# Side-chain swaps in a minibinder against a discoidin domain-containing protein

An exposed β-strand offers backbone hydrogen bonds to a partner, which must also fit the mixture of nonpolar and charged side chains around it. A 76-residue minibinder faces this problem on a discoidin domain-containing protein from Paenibacillus phytohabitans. All structures and effects on binding here are computed, not measured.

Target sequence: MAGARKLTDNNPSTNWSSVQHGSEAETEWIVLGLGDQKMVGGISLTPRANLSFPKDFSIQSSEDTVNWKDIPNQTYSNYINNGSVQTFNFGSSVKARYIRVLVTKLGKDDMGNYYFQLGEIKATLTGAGANW

Starting binder: DDDDYYEERRVTFEPGSPFTREAGGLRRRGGVWVVKLLVPTPETVTLYLFQVPLSEDPTAVARARMAEILAELAAQ

The two are predicted to dock like this:
């Protein structure tokens, strides 16, 4: 894939990126639509190595993208990304049409600039589909 | 300018359309296309995110990447 790179490599041109920010105190988000109401047991986020991963964030659910509920115990402060896929188990099934990662404190890339960058977001489904 | 092409909206992808011409949203951001591929399975819903240089065909790159992803899933 000339000019485009694998999502998991350590190259900023191959990952999704927010706009650049001048400070960490900026808000960013990503919404994953599930297509229908699903039972969700957790999510995983594939970072750009140990760079540009949120420091403060909450994982939220919604039925309509307007009214958001915080998923219990899924609010993080000063989170340390180890460069691997970061997995968040909700501890119970959450009924949702949409999952949002709402970022309120940004991480830095290797040049010292503030971003929210990701290669992948995955929701793990529970119930009948999850038992196969 | 490249910033004039930037869209502030975060695109929500629906699992009923695991790969579509429009479901992932192709957009420019600071001199790149942003490609979003939505891939549902019975166990997961995954959104893959990557960038493509403006000099390349983002649709062709997205199709090639989807083929790689599907092959990887079939090998599991």
């Amino acid at each position: 894939m000339a000019g485009a790179r694998k999502l998991t490599d350590n190259n900023p041109s191959t990952n999704w990126s927010s706009v650049q920010h001048g400070s960490e105190a900026e808000t960013e988000w990503i919404v994953l639509g599930l297509g229908d109401q699903k039972m969700v047991g957790g999510i995983s986020l594939t970072p750009r190595a140990n760079l540009s991963f949120p420091k403060d964030f909450s994982i939220q659910s919604s039925e309509d993208t307007v009214n958001w509920k915080d998923i219990p115990n899924q609010t993080y402060s000063n989170y340390i990304n180890n460069g691997s896929v970061q997995t968040f188990n909700f501890g119970s099934s959450v009924k949702a049409r949409y999952i949002r990662v709402l970022v309120t404190k940004l991480g830095k890339d290797d040049m010292g600039n503030y971003y929210f960058q990701l290669g992948e977001i995955k929701a793990t489904l529970t119930g009948a589909g999850a038992n196969w | 300018d490249d910033d004039d092409y930037y869209e502030e909206r975060r695109v929500t992808f629906e699992p009923g359309s695991p790969f579509t011409r429009e479901a992932g949203g192709l957009r420019r951001r600071g001199g790149v296309w942003v490609v979003k591929l939505l891939v549902p399975t019975p166990e997961t819903v995954t959104l893959y995110l990557f960038q493509v240089p403006l000099s390349e065909d983002p649709t062709a790159v997205a199709r090639a990447r989807m083929a790689e992803i599907l092959a990887e899933l079939a090998a599991q």

Initially, the binder's fourth strand and adjoining loop pair with target G119, I121, A123 and L125. Binder V45, L47 and L49 meet nonpolar side chains, while T44, T46 and Y48 lie against the target's charged E120 and K122. Each design modifies the reference, the best binder so far, and its swaps carry forward only where stated.

## R to W at position 27, R to E at 29, L to F at 47

This variant, set against the reference, is predicted to be a far weaker binder. Previously, binder R27 has no stable contact, R29 hydrogen-bonds to target S17's backbone, and L47 pairs with and rests against target I121. No reliable complex emerges, and no single swap can be blamed.

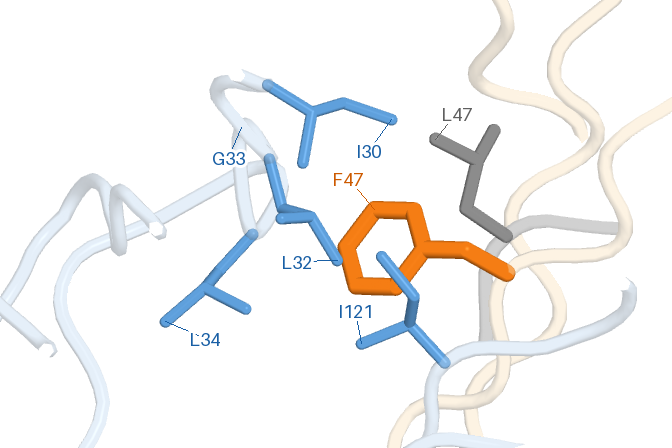
L to F at position 47 (old side chain gray, new orange), with target I30, L32 and I121 (blue). The close-ups each come from a single predicted structure, whose polar contacts are dashed; the text follows the consensus of the predictions, so the two can differ.

## P to S at position 42

Computationally, the binder carrying S42 binds comparably to the reference. The pose shifts, but both loop residues only graze the target around L125, suggesting that the proline ring contributes little here.

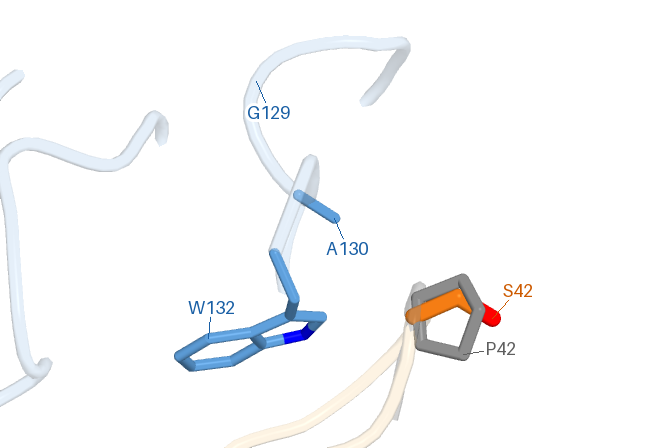
P to S at position 42, with target G129, A130 and W132.

## Y to M at position 6, P to I at 15, Q to F at 51

This variant is predicted to show weaker binding than the reference. In a different pose, binder position 6 leaves target V19, and position 15 leaves target G33 through G35. Binder F51 trades a hydrogen bond to target N15's backbone for packing against N15 and W16, apparently insufficient compensation.

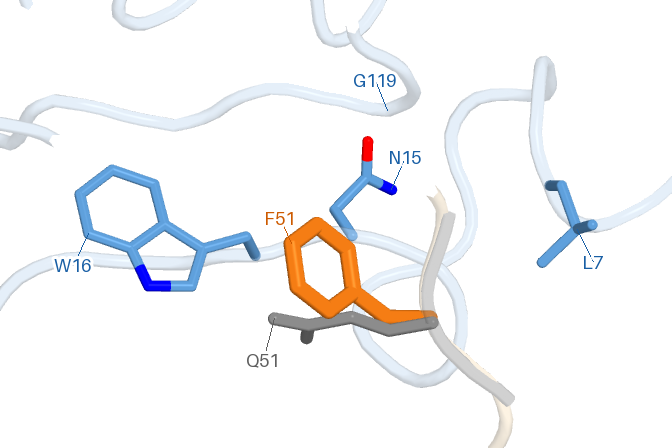
Q to F at position 51, the old binder overlaid on the new pose, with target N15 and W16.

## L to I at position 47

Under this swap, predicted binding is far worse. Leucine's contacts with target I121 give way to an uncertain placement of the whole binder. Isoleucine is equally large but branches nearer the backbone, so shape seems to matter beyond hydrophobicity.

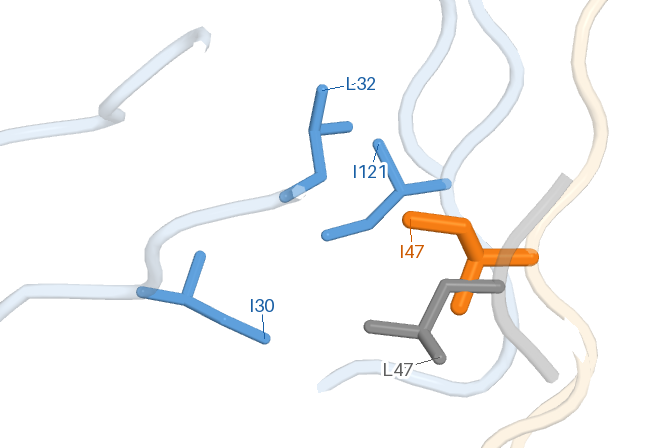
L to I at position 47, with target I30, L32 and I121.

## L to A at position 38, E to A at 43

The binder receives two alanines, and its modelled grip loosens. The pose shifts, with binder position 43 keeping its backbone bond to target L125 and position 38 brushing target G33 but no longer L32. These small differences do not clearly explain the loss.

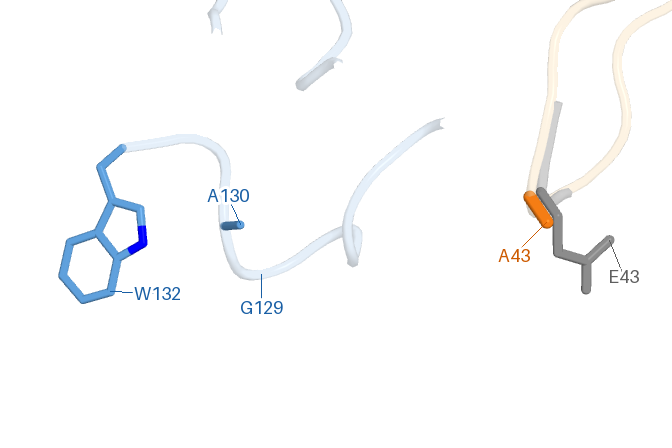
E to A at position 43, with target G129, A130 and W132.

## R to W at position 29, L to I at 47

Relative to the reference, this pair greatly lowers the expected affinity. No dependable pose replaces the contacts with target S17 and I121. Binder I47 is similarly damaging alone, leaving the effect of W29 unknown.

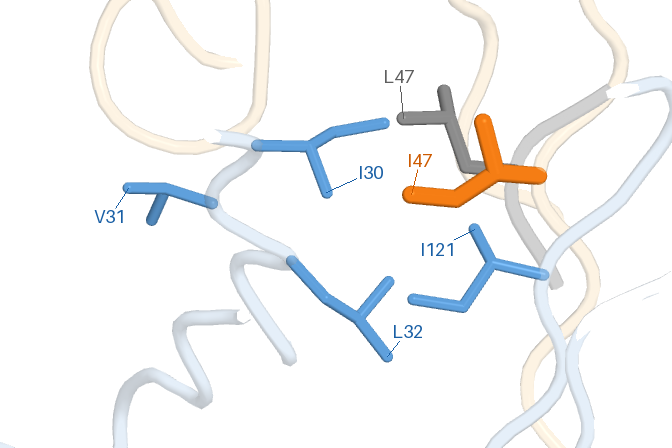
L to I at position 47, with target I30, V31, L32 and I121.

## R to V at position 29, T to D at 46, L to F at 47

This variant is predicted to be a far weaker binder than the reference, and cannot be placed reliably. Binder T46 originally touches target E120 and K122. Aspartate might repel that glutamate, but the swaps facing target S17 and I121 could equally be responsible.

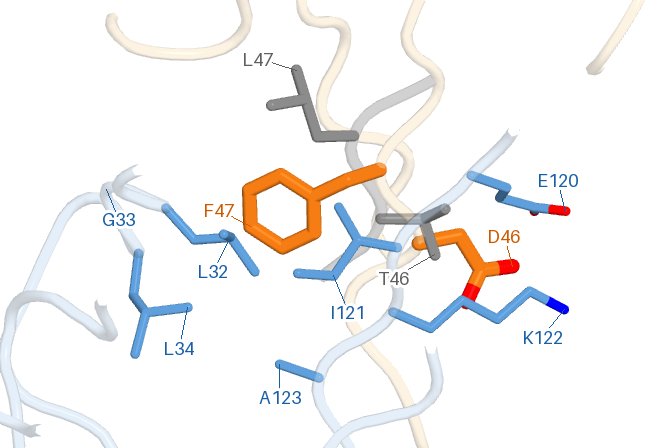
L to F at position 47 and T to D at 46, with target E120, I121 and K122.

## F to Y at position 13

In the calculation, the binder carrying Y13 binds about as well as the reference. Phenylalanine's backbone bond to target G33 disappears and tyrosine finds no lasting contact, so that bond appears dispensable.

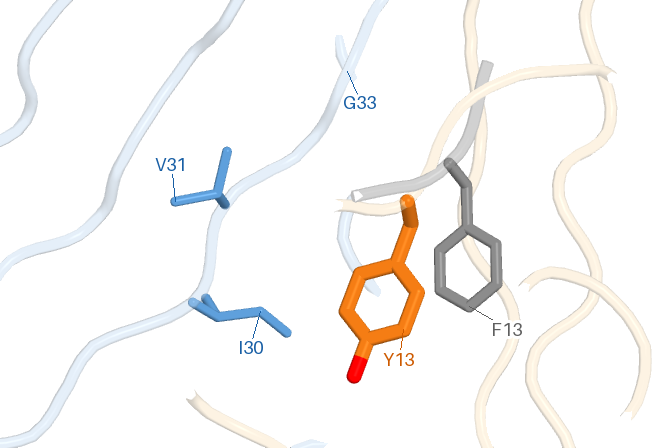
F to Y at position 13, with target I30, V31 and G33.

## E to T at position 14

This variant is expected to bind on par with the reference. Glutamate only skims target G33 and Y98, and threonine, in a shifted pose, has no consistent partner. Probably there is little to lose here.

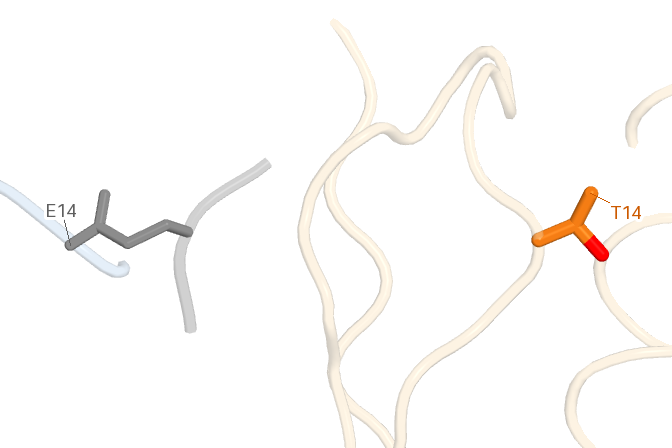
E to T at position 14, the old binder overlaid on the new pose, with no target residue near enough to draw.

## L to G at position 47, Y to E at 48

Under these swaps, computed binding is far worse, with no trustworthy pose. Glycine removes the side chain against target I121 and favors strands poorly, while glutamate puts like charge where tyrosine meets target E120. Either could disrupt the pairing.

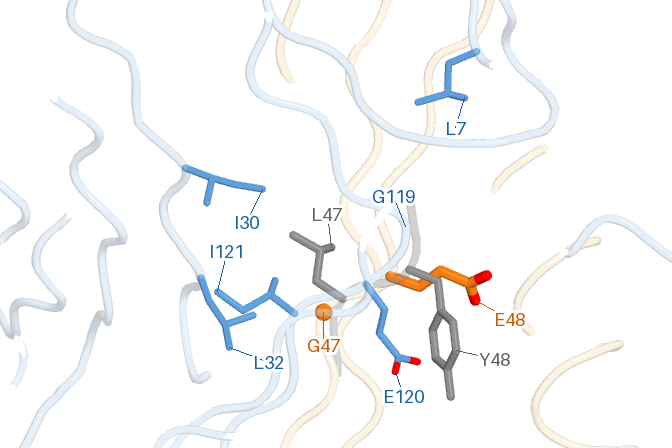
L to G at position 47 and Y to E at 48, with target E120 and I121.

## G to N at position 31, P to S at 40

The binder gains two polar side chains, and its predicted grip tightens greatly. Neither position previously holds the target, and N31 still does not. In a shifted pose, however, binder S40, R21 and P42 pack against target W132, and the backbone of binder P18 hydrogen-bonds to it.

Removing proline from the third strand may let the binder settle around this large indole ring, although neither swap is tested alone. Both carry forward into the new reference.

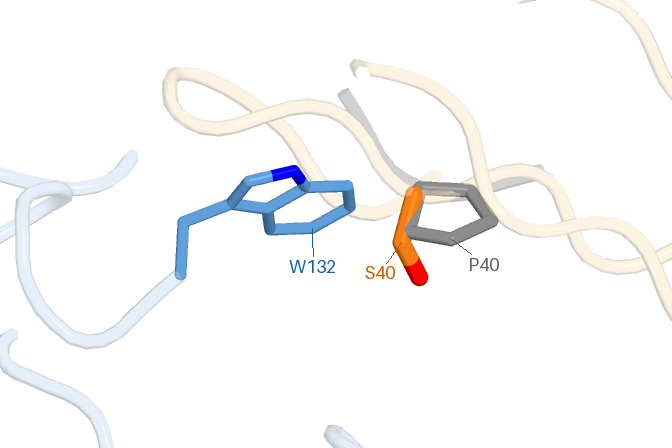
P to S at position 40, with target W132.

## Q to M at position 51

Relative to the reference, this swap raises the predicted affinity. In the current pose, binder Q51 touches target S13 and hydrogen-bonds to the backbones of S13 and S17. Methionine instead pairs its backbone with target T14 and lies against W16 and S17, while binder L49 exchanges target I30 for E120. A flexible thioether plausibly suits the tryptophan surface better than an amide does. The reference now includes M51.

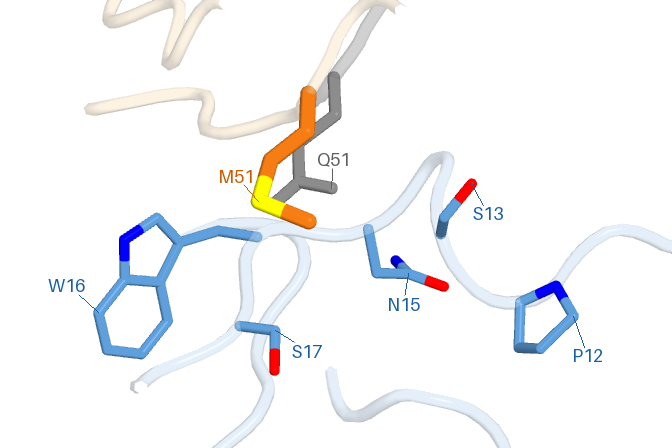
Q to M at position 51, with target S13, W16 and S17.

## T to Q at position 46, M to Q at 51

This variant, set against the reference, is a far weaker binder in the model. Binder Q46 keeps target K122 but loses E120, and Q51 keeps its bond to target T14 but loses W16 and S17. The binder's P18 bond to target W132 and L49 contact with target E120 also vanish. The drop exceeds the preceding gain, suggesting that losing threonine, a good strand former, also costs something.

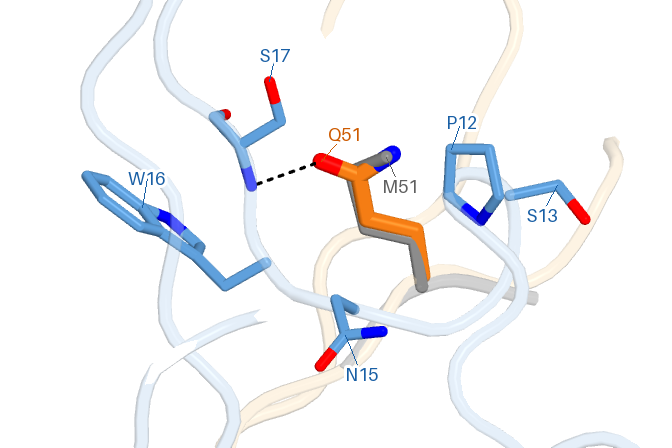
M to Q at position 51, with target S13, W16 and S17.

## V to L at position 34, V to A at 61

Computationally, this design binds unfavorably compared with the reference. Binder position 34 still only grazes target W16, and helical position 61 has no stable contact either way. The harm may be indirect, since binder P18 and S40 lose their interactions with target W132, and L49 with target E120.

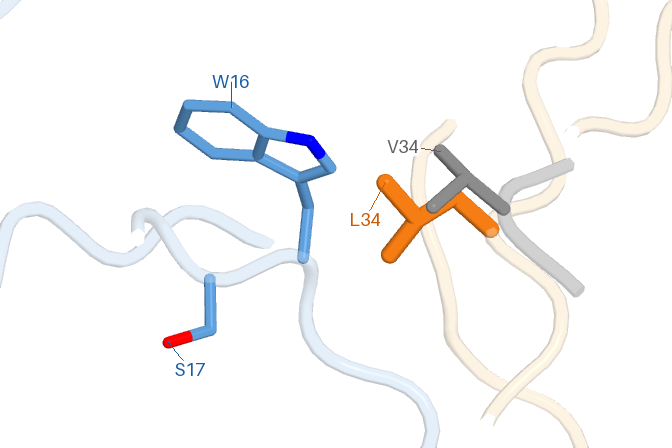
V to L at position 34, with target W16 and S17.

## V to E at position 34

This variant is expected to bind on par with the reference. Where valine hardly reaches target W16, glutamate packs against it and forms a hydrogen bond. Binder P18, R21 and S40 meanwhile lose their interactions with target W132, perhaps cancelling the gain.

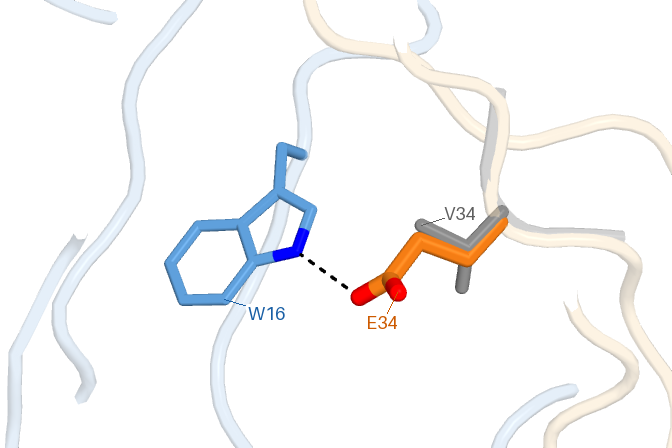
V to E at position 34, with target W16.

## L to H at position 38

Under this swap, predicted binding is essentially unaffected. Both side chains merely brush target L32 and G33, which may explain why a more polar ring is tolerated.

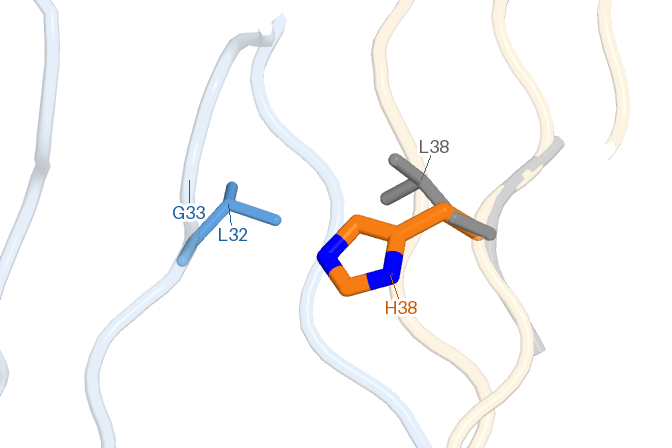
L to H at position 38, with target L32 and G33.

## L to F at position 47

The binder is altered by this swap alone, and its modelled grip loosens greatly. Phenylalanine keeps the backbone bond to target I121 but packs against target L32 and G33 instead, while binder L49 moves from target E120 to I121. The ring apparently fits leucine's space poorly.

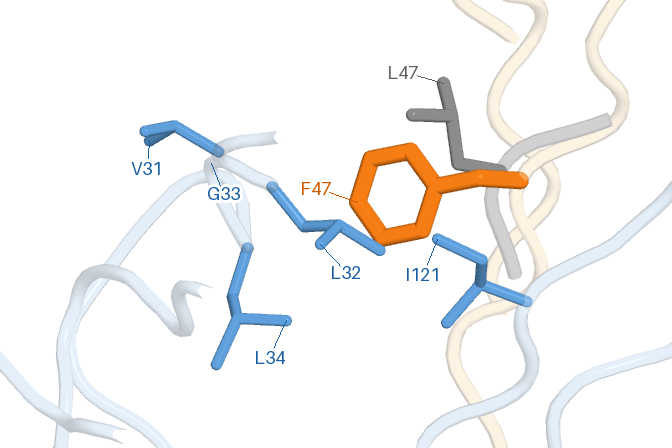
L to F at position 47, with target L32, G33 and I121.

## Y to W at position 48

Consider tryptophan here: relative to the reference, the expected affinity is lowered. It retains tyrosine's packing against target E120 and adds a hydrogen bond to it, but binder S40 loses target W132. That distant loss may outweigh the new bond.

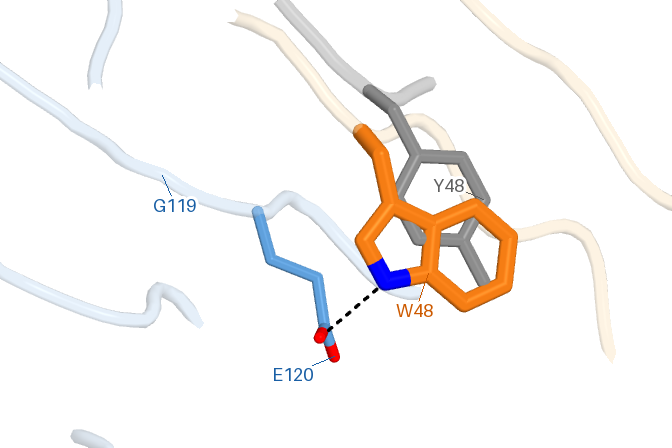
Y to W at position 48, with target G119 and E120.

## G to K at position 30, V to E at 34, L to M at 49

This variant, set against the reference, is predicted to be a stronger binder. Binder M49 preserves leucine's contacts with target W16, G119 and E120, adding a backbone bond to W16 and packing against I30 and L118. Binder E34 again hydrogen-bonds to target W16, position 30 remains unengaged, and M51 loses target S17.

Because E34 alone is neutral, methionine's longer, flexible reach is a plausible explanation, though it is not isolated. All three swaps carry forward.

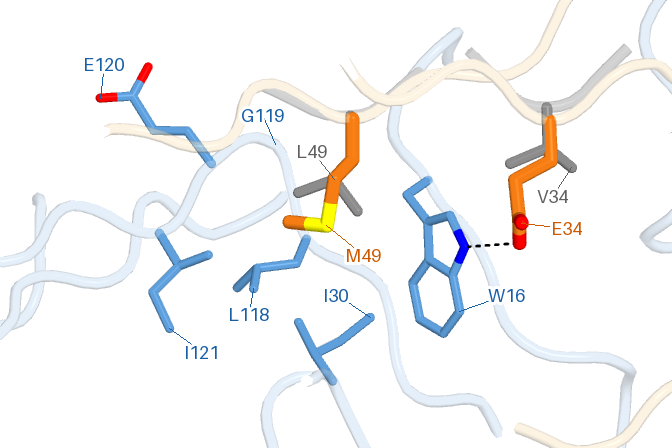
L to M at position 49 and V to E at 34, with target W16, I30 and L118.

## The resulting binder

The best design carries K30, N31, E34, S40, M49 and M51. It is predicted to bind far better than the starting binder, through a confidently modelled interface.

Final sequence: DDDDYYEERRVTFEPGSPFTREAGGLRRRKNVWEVKLLVSTPETVTLYMFMVPLSEDPTAVARARMAEILAELAAQ

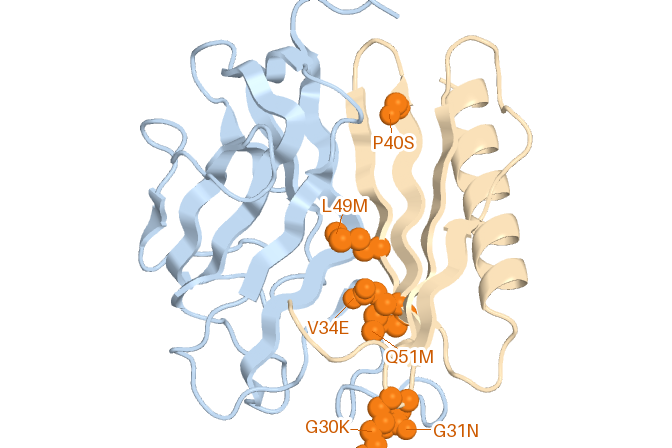
The final complex, with the target pale blue, the binder pale orange and side chains differing from the start as orange spheres.

## What the target asks of a binder

The predictions favor backbone pairing along binder positions 43 to 51, with V45 against target L34 and L125, and leucine at 47 against target I121. Flexible nonpolar side chains suit the region around target W16: methionine at binder position 51, and probably at 49. Uncharged T46 and Y48 are preferred over the alternatives tried beside target E120 and K122. Contact with target W132, finally through binder R21 and P42, accompanies the largest gain, while binder positions 13, 14 and 38 tolerate some change.

The swaps to avoid are isoleucine or phenylalanine at 47 and tryptophan at 48. Glycine at 47, glutamine at 46 and acidic residues at 46 or 48 are also suspect, although they appear only alongside other swaps.